# Fitting a minibinder to a Streptomyces ADF-H domain

Let's begin with the surface our binder covers. It consists of one side of a helix, the strands beside it and the surrounding loops, with hydrophobic side chains lying among a scattering of glutamates. It belongs to our target, an ADF-H domain-containing protein from Streptomyces.

Here is the target sequence, which may be one domain of the protein: MSSSIGLLEGCREVLHHLKETREINTVILRFAETPDVLLVEVEGNLTHEELVAALPVDEARLVVHELSFATPEGARRHEQVLILWVPSGAGWQEESYTAGYAALKEYLPDVRVHLTARRSDQLEYRRLVALAG

And here is the starting minibinder, 86 residues long: NVEELEEEIKELKRMVEEARENPSEERFKEIYERINEYYMRVYKERRRLAGGGDYRKVSRLITLSKVLNAQMDELMRLYKRYKASQ

A model of the two together, with the target as the first chain:
Amino acid sequence: MSSSIGLLEGCREVLHHLKETREINTVILRFAETPDVLLVEVEGNLTHEELVAALPVDEARLVVHELSFATPEGARRHEQVLILWVPSGAGWQEESYTAGYAALKEYLPDVRVHLTARRSDQLEYRRLVALAG
Amino acid sequence: NVEELEEEIKELKRMVEEARENPSEERFKEIYERINEYYMRVYKERRRLAGGGDYRKVSRLITLSKVLNAQMDELMRLYKRYKASQ
Repeated sequence: MSSSIGLLEGCREVLHHLKETREINTVILRFAETPDVLLVEVEGNLTHEELVAALPVDEARLVVHELSFATPEGARRHEQVLILWVPSGAGWQEESYTAGYAALKEYLPDVRVHLTARRSDQLEYRRLVALAG
Repeated sequence: NVEELEEEIKELKRMVEEARENPSEERFKEIYERINEYYMRVYKERRRLAGGGDYRKVSRLITLSKVLNAQMDELMRLYKRYKASQ
């Protein structure tokens, strides 16, 4: 069926849309019933608060999100971040999602900011800006 | 167009039911390929209509994307069961 950790053509198209056009700022991915196929669960324009709210409290996800912030000088910066979300209770999913995270790093080499988060406080806006900055 | 995609995805759902009853590698492969094709077409139509103000059509297309994801979940579940029985 799928020959690799599967970025379906649709998944690749959505990631390309985010990366090249910046018409959307967020893609949230989950595995299908088996861990060989990644599906796009959410794609669109989410505020930081909406992004955090979209992550399940007890399930893992992979996220590509464009963080937008102002420098102290007032210039706007945009940084794409790759997030491995593995909350408490999602330990059984961690191995497969870690593999998907590695695959996305290879597929998206220009997304240089990476983090693993197990709690929502690790995704606070200011922490993400500090990591990107 | 949206109506055409809706009809094609209704037929896809019937194909999944047929594969549940009469599983085969050929049926699973065909359904997998159609889900991928329809997902691409749905997403491209969503982009084409984005910003055009036809929120009802866009909402229908978003629903179709969710239906396609659900069909992929079911397909993978059926395929796993089938392979275990081989």

The binder's helix 2 runs along the target helix that carries Gly10, Val14 and His17. Its helix 3 meets the target's strand residues Arg30, Leu39 and Val40 and the loop around Glu33. Every structure and binding effect we discuss is a computer prediction, and none is measured. We compare each mutant with the baseline, meaning the best design up to that point.

## Where the target's strands meet its helix

We start on helix 3 with D73E, which is predicted to be deleterious. The binder's Asp73 forms a salt bridge with target Arg30 and a hydrogen bond to the backbone of target Glu33. Glutamate preserves both, but its extra methylene brings its negative charge close to that of Glu33. Repulsion is a plausible cost, so we keep the aspartate.

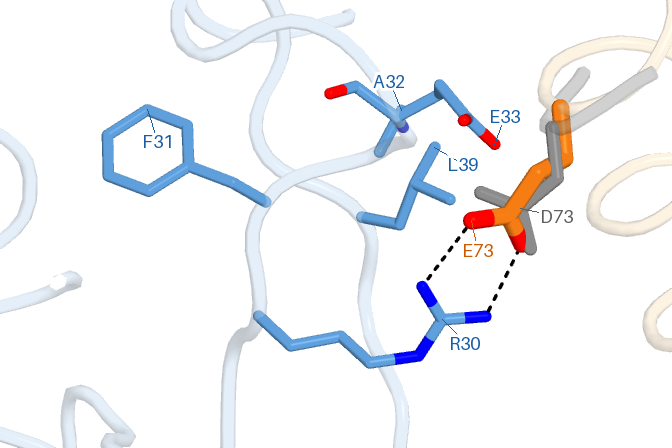
Here is D73E, with the old side chain in gray, the new one in orange, and target residues including Arg30 and Glu33 in blue. Dashes in these pictures mark polar contacts in a single prediction; a bond that most other predictions lack is treated as absent in the text.

On helix 2, Y39W is predicted to be beneficial. The binder's Tyr39 rests against target Gly10 alone, whereas tryptophan also reaches target Val14 and Val40. Glycine leaves room on a helix surface, and the larger ring probably fills it while bridging to the strand. The gain comes even though binder Arg47 loses its salt bridge to target Glu13 and its hydrogen bond to target His17. Trp39 joins the baseline.

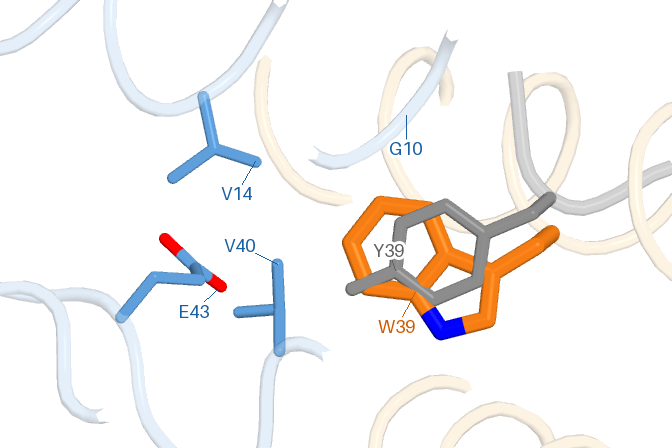
Y39W is shown with target Gly10, Val14, Val40 and Glu43.

Now we combine Y32V, M40R and N69W, and the prediction is strongly deleterious. In the baseline, binder Tyr32 grazes the target's N-terminal region, Met40 lies along the target helix, and Asn69 touches target Leu39 while hydrogen bonding to the backbone of target Val40. The mutant cannot be placed reliably on the target, so we have no new contacts to inspect. Tryptophan might be too bulky to replace Asn69, but any of the mutations could be responsible. We keep none.

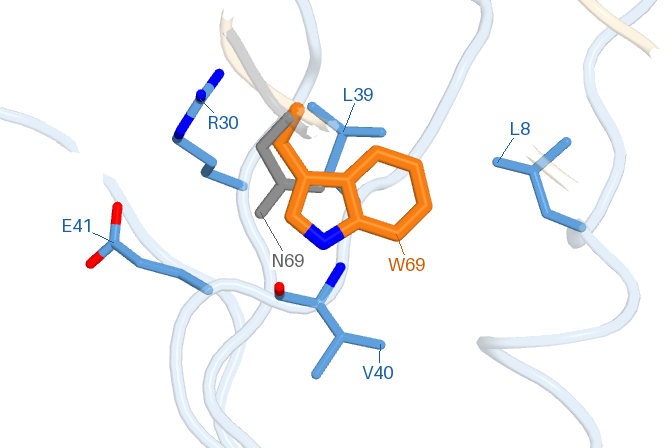
N69W, overlaid on the baseline's pose, appears with target Leu8, Arg30, Leu39, Val40 and Glu41.

## The target's N-terminal region and Glu33 loop

Y32I, on helix 2, is predicted to be deleterious. The binder's tyrosine only brushes target Met1, Leu8 and Val37, and isoleucine holds no consistent contact at all. Perhaps even light coverage of these hydrophobic residues is useful, and the shorter, branched side chain provides it poorly. Tyr32 stays.

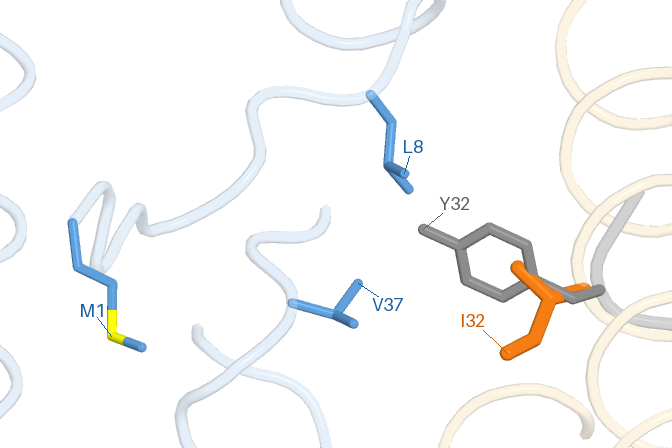
Y32I is drawn beside target Met1, Leu8 and Val37.

For M72R, on helix 3, the predicted effect is deleterious. The binder's Met72 sits against target Leu39, while arginine lies against target Leu8 instead. Its neighbours shift too: binder Asn69 loses its packing with Leu39, and binder Asp73 comes close to the like charge of target Glu33. A charged group probably suits this hydrophobic patch poorly, and new contacts from binder Met76 to target Ala32 and Thr34 do not compensate. We retain Met72.

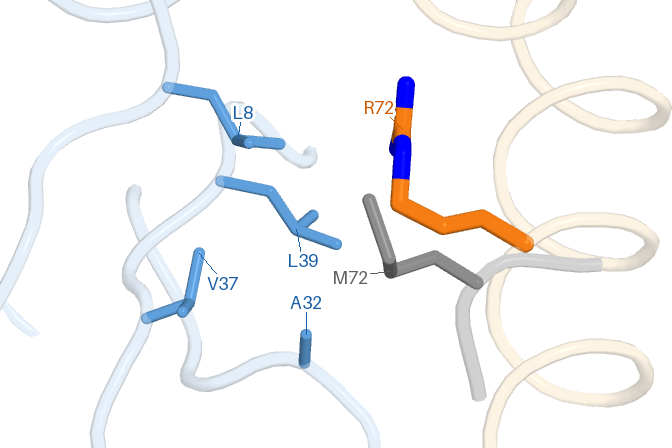
This view shows M72R with target Leu8, Ala32, Val37 and Leu39.

Taken together, Y32I, M40N and M76I are predicted to be strongly deleterious. The binder's Ile32 touches target Met1, and Ile76 settles against target Glu33, Thr34 and Val37, which methionine only skims. Binder Asn40, however, gives up methionine's packing along the target helix and hardly reaches Gly10. Losses on helix 2 may outweigh the added loop contacts, though this mutant cannot separate the effects. The baseline stands.

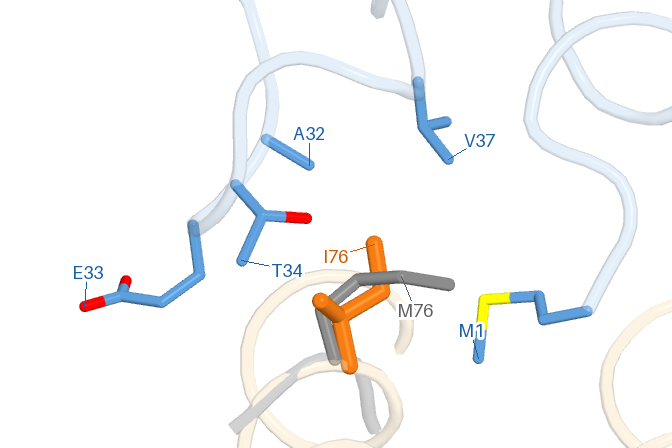
M76I is shown among target Met1, Ala32, Glu33, Thr34 and Val37.

Near the end of helix 3, Y79K is predicted to be neutral. The binder's Tyr79 leans on target Met1, and lysine finds no lasting partner. Chain ends are often mobile, which may be why this contact seems to count for little. With nothing gained, we keep the tyrosine.

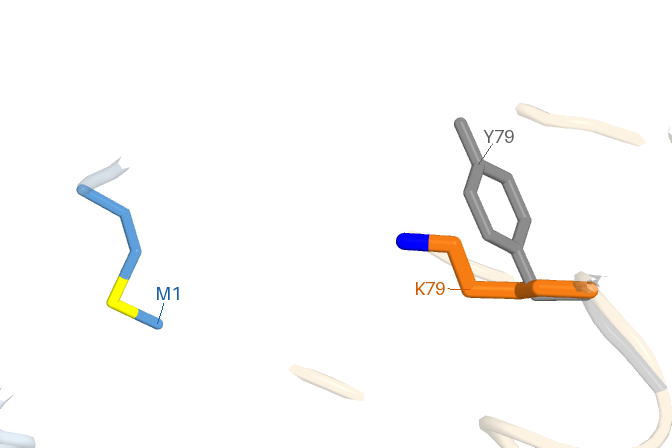
Y79K appears alongside target Met1.

One turn back along that helix, M76L comes out as beneficial in the prediction. The binder's Met76 makes glancing contact with target Met1, Ala32, Glu33, Thr34 and Val37, whereas leucine sits steadily against Val37. Leucine is less flexible and may simply fit this spot better. We carry Leu76 forward with Trp39.

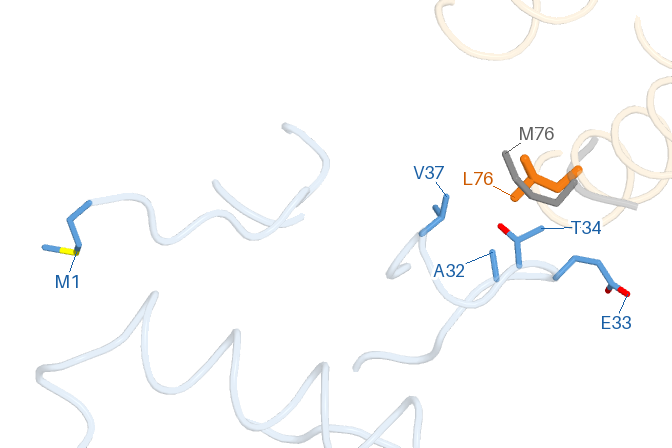
M76L is drawn with target Met1, Ala32, Glu33, Thr34 and Val37.

What about Y32F? It is predicted to be neutral. The binder's tyrosine now lightly touches target Leu8 and Val37, while phenylalanine rests against target Ser3. Set beside the isoleucine result, this suggests that the aromatic ring matters more than the hydroxyl. The baseline keeps Tyr32.

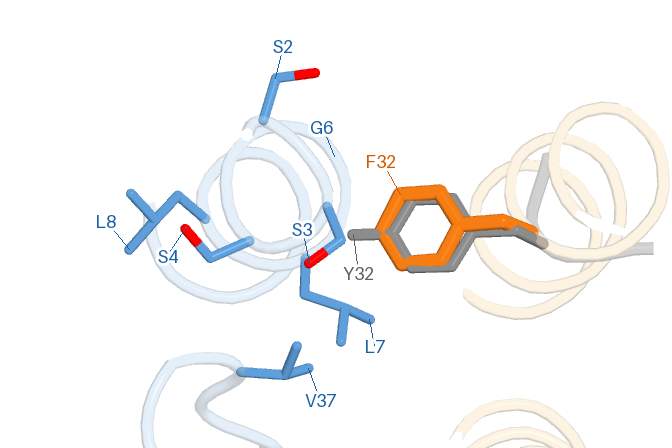
Y32F is shown with target residues including Ser3, Leu8 and Val37.

## The target helix and its flanks

In the middle of helix 2, M40N by itself is predicted to be deleterious. The binder's Met40 stretches across target Glu9, Gly10 and Glu13. Asparagine trades that packing for a hydrogen bond to the backbone of Gly10. A polar group must shed water to make such a bond, so the exchange probably fails to repay the lost nonpolar contact. We leave this mutation behind.

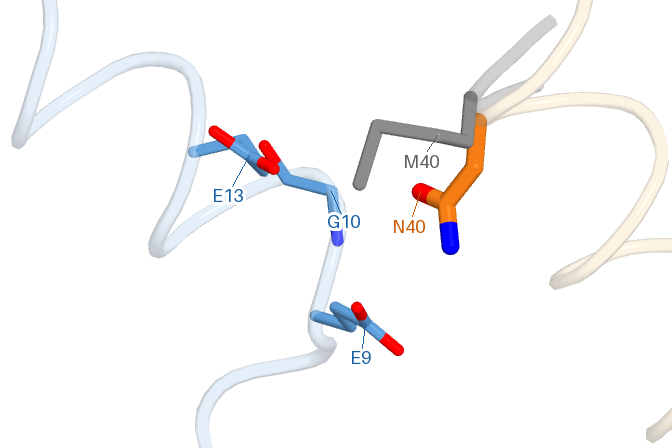
M40N appears with target Glu9, Gly10 and Glu13.

Next door, W39H is predicted to have a strongly deleterious effect. The binder's tryptophan spans target Gly10, Val14 and Val40, but histidine manages only a faint contact with target Leu8. The smaller, more polar ring seems unable to cover the hydrophobic surface between helix and strand. Trp39 remains.

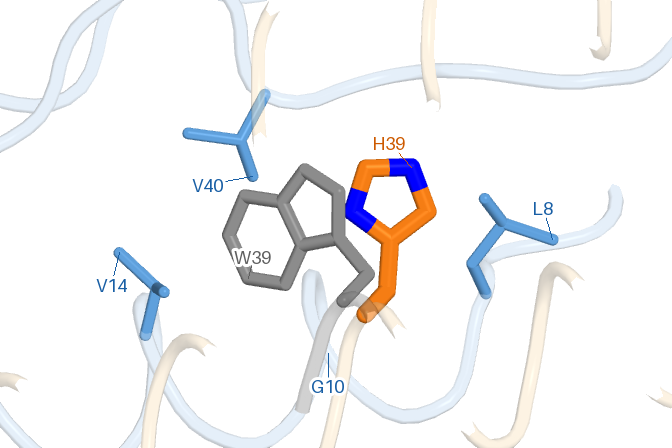
W39H is drawn with target Leu8, Gly10, Val14 and Val40.

W39Y restores the starting residue, and it is predicted to be strongly deleterious. Tyrosine still meets target Gly10 but loses both valines. This agrees with the other substitutions here: an aromatic ring alone appears insufficient without the reach of the indole. We hold on to tryptophan.

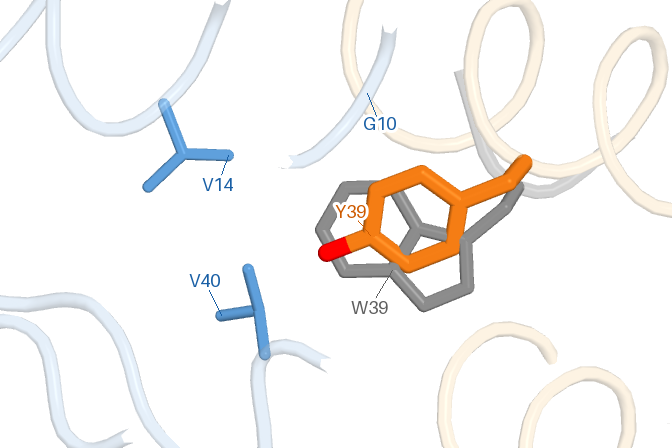
Here we see W39Y with target Gly10, Val14 and Val40.

A mutant spanning both helices, with R46Q, L76I and R77V, is predicted to be deleterious. The binder's Arg46 and Arg77 form salt bridges with target Glu43 and Glu33, respectively. Glutamine and valine stay near those partners but cannot pair with their charges. Meanwhile, binder Ile76 keeps target Val37 and adds Thr34, which binder Lys80 also reaches. The lost salt bridges are a likely explanation, although no mutation is isolated here. All three are set aside.

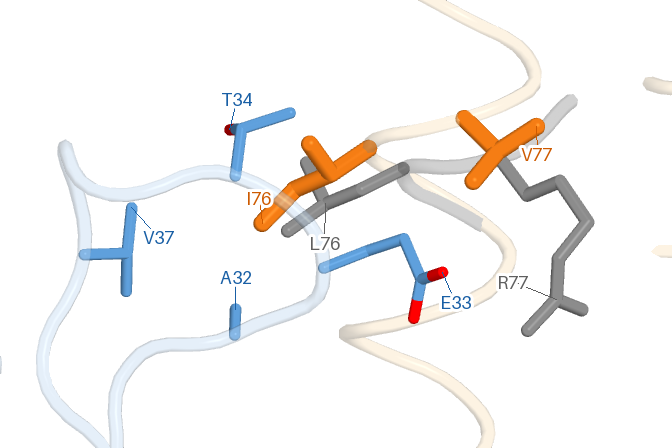
L76I and R77V are shown with target Ala32, Glu33, Thr34 and Val37.

With Y43D, on helix 2, the prediction is strongly deleterious. The binder's Tyr43 nestles among target Glu13, Val14, His17 and Glu43 and forms a hydrogen bond with His17. The mutant yields no trustworthy bound arrangement, so we can only reason from the baseline. Aspartate removes a broad ring and would put a negative charge near two glutamates, and both changes could hurt. We keep Tyr43.

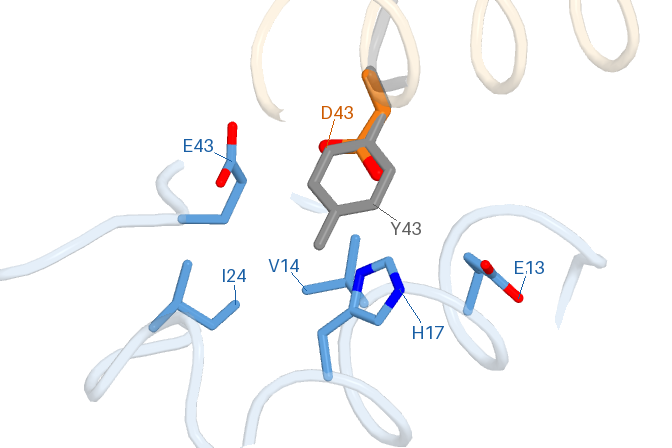
Y43D, superimposed on the baseline's pose, is drawn with target Glu13, Val14, His17, Ile24 and Glu43.

The combination of Y32I, W39F and Y43F is predicted to be strongly deleterious. Its position on the target is too uncertain for us to read contacts. Phenylalanine would have less reach than the binder's Trp39, and it lacks the hydroxyl with which Tyr43 bonds to target His17. Y32I is also unfavorable alone on an earlier baseline, so we cannot tell what that hydroxyl is worth. The baseline is unchanged.

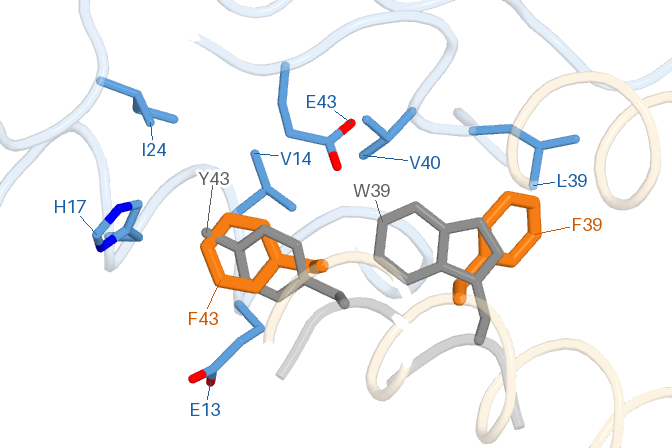
Y43F and W39F appear with target residues including Val14, His17, Val40 and Glu43.

Along helix 2, N36D, M40V and R46K together are predicted to be beneficial. The binder's Asn36 only grazes target Leu8, whereas aspartate lies against Leu8 and Glu9 and hydrogen bonds to the backbone of Glu9 and Gly10. Those two residues begin the target helix, where exposed backbone NH groups typically welcome a carboxylate.

The binder's new Val40 keeps a smaller nonpolar contact, with target Glu9 alone, and Lys46 preserves the salt bridge to target Glu43. Binder Tyr32 also settles against target Leu8. Capping of the helix by Asp36 is an attractive explanation, but the credit belongs to the set, and we carry all three mutations forward.

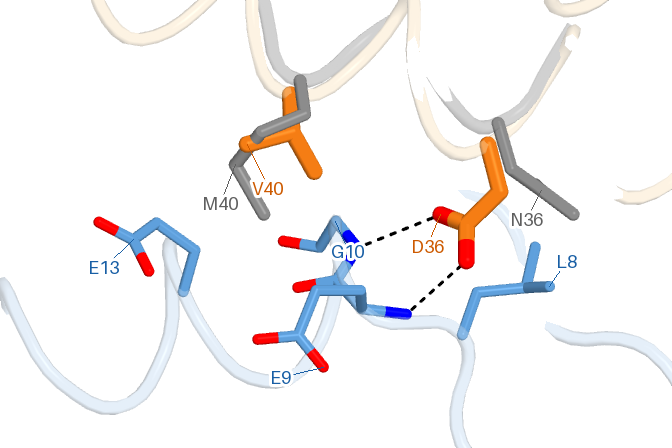
N36D and M40V are shown with target Leu8, Glu9, Gly10 and Glu13.

## The interface as a whole

That mutant is our best design, differing from the start by N36D, Y39W, M40V, R46K and M76L. It is predicted to be a large improvement on the starting binder, and its interface is modelled with confidence.

Here is its sequence: NVEELEEEIKELKRMVEEARENPSEERFKEIYERIDEYWVRVYKEKRRLAGGGDYRKVSRLITLSKVLNAQMDELLRLYKRYKASQ

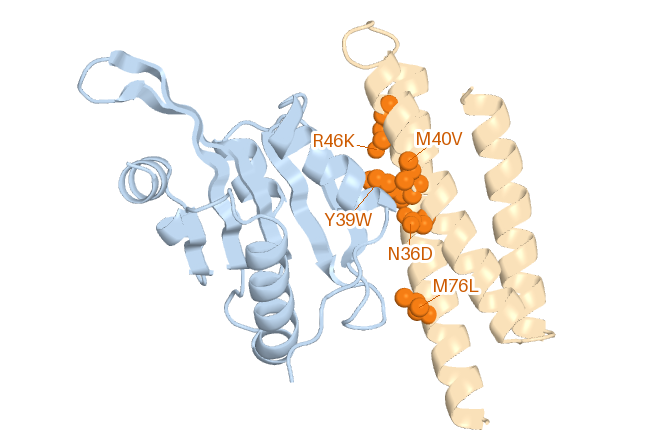
The whole final complex shows the target in pale blue and the binder in pale orange, with the side chains that differ from the start as orange spheres.

So what does this target want from a binder? On helix 2, the predictions favor tryptophan at position 39, bridging target Gly10, Val14 and Val40, and tyrosine at 43, beside target His17. They favor an aromatic ring at 32. As a set, they also favor aspartate at 36 against the start of the target helix, valine at 40, and lysine at 46 facing target Glu43.

On helix 3, they favor methionine at 72 against target Leu39, leucine at 76 against target Val37, and the short aspartate at 73 opposite target Arg30. The best design also retains Asn69, bonded to the target's strand backbone, and Arg47 and Arg77, paired with target Glu23 and Glu33, although none of these is tested alone.

The predictions argue against smaller rings at binder position 39, aspartate at 43, isoleucine at 32, asparagine at 40, arginine at 72 and a longer acid at 73. Overall, they favor a binder that covers the hydrophobic centre with well-fitted aromatic and nonpolar side chains and keeps positive charges facing the glutamates around it.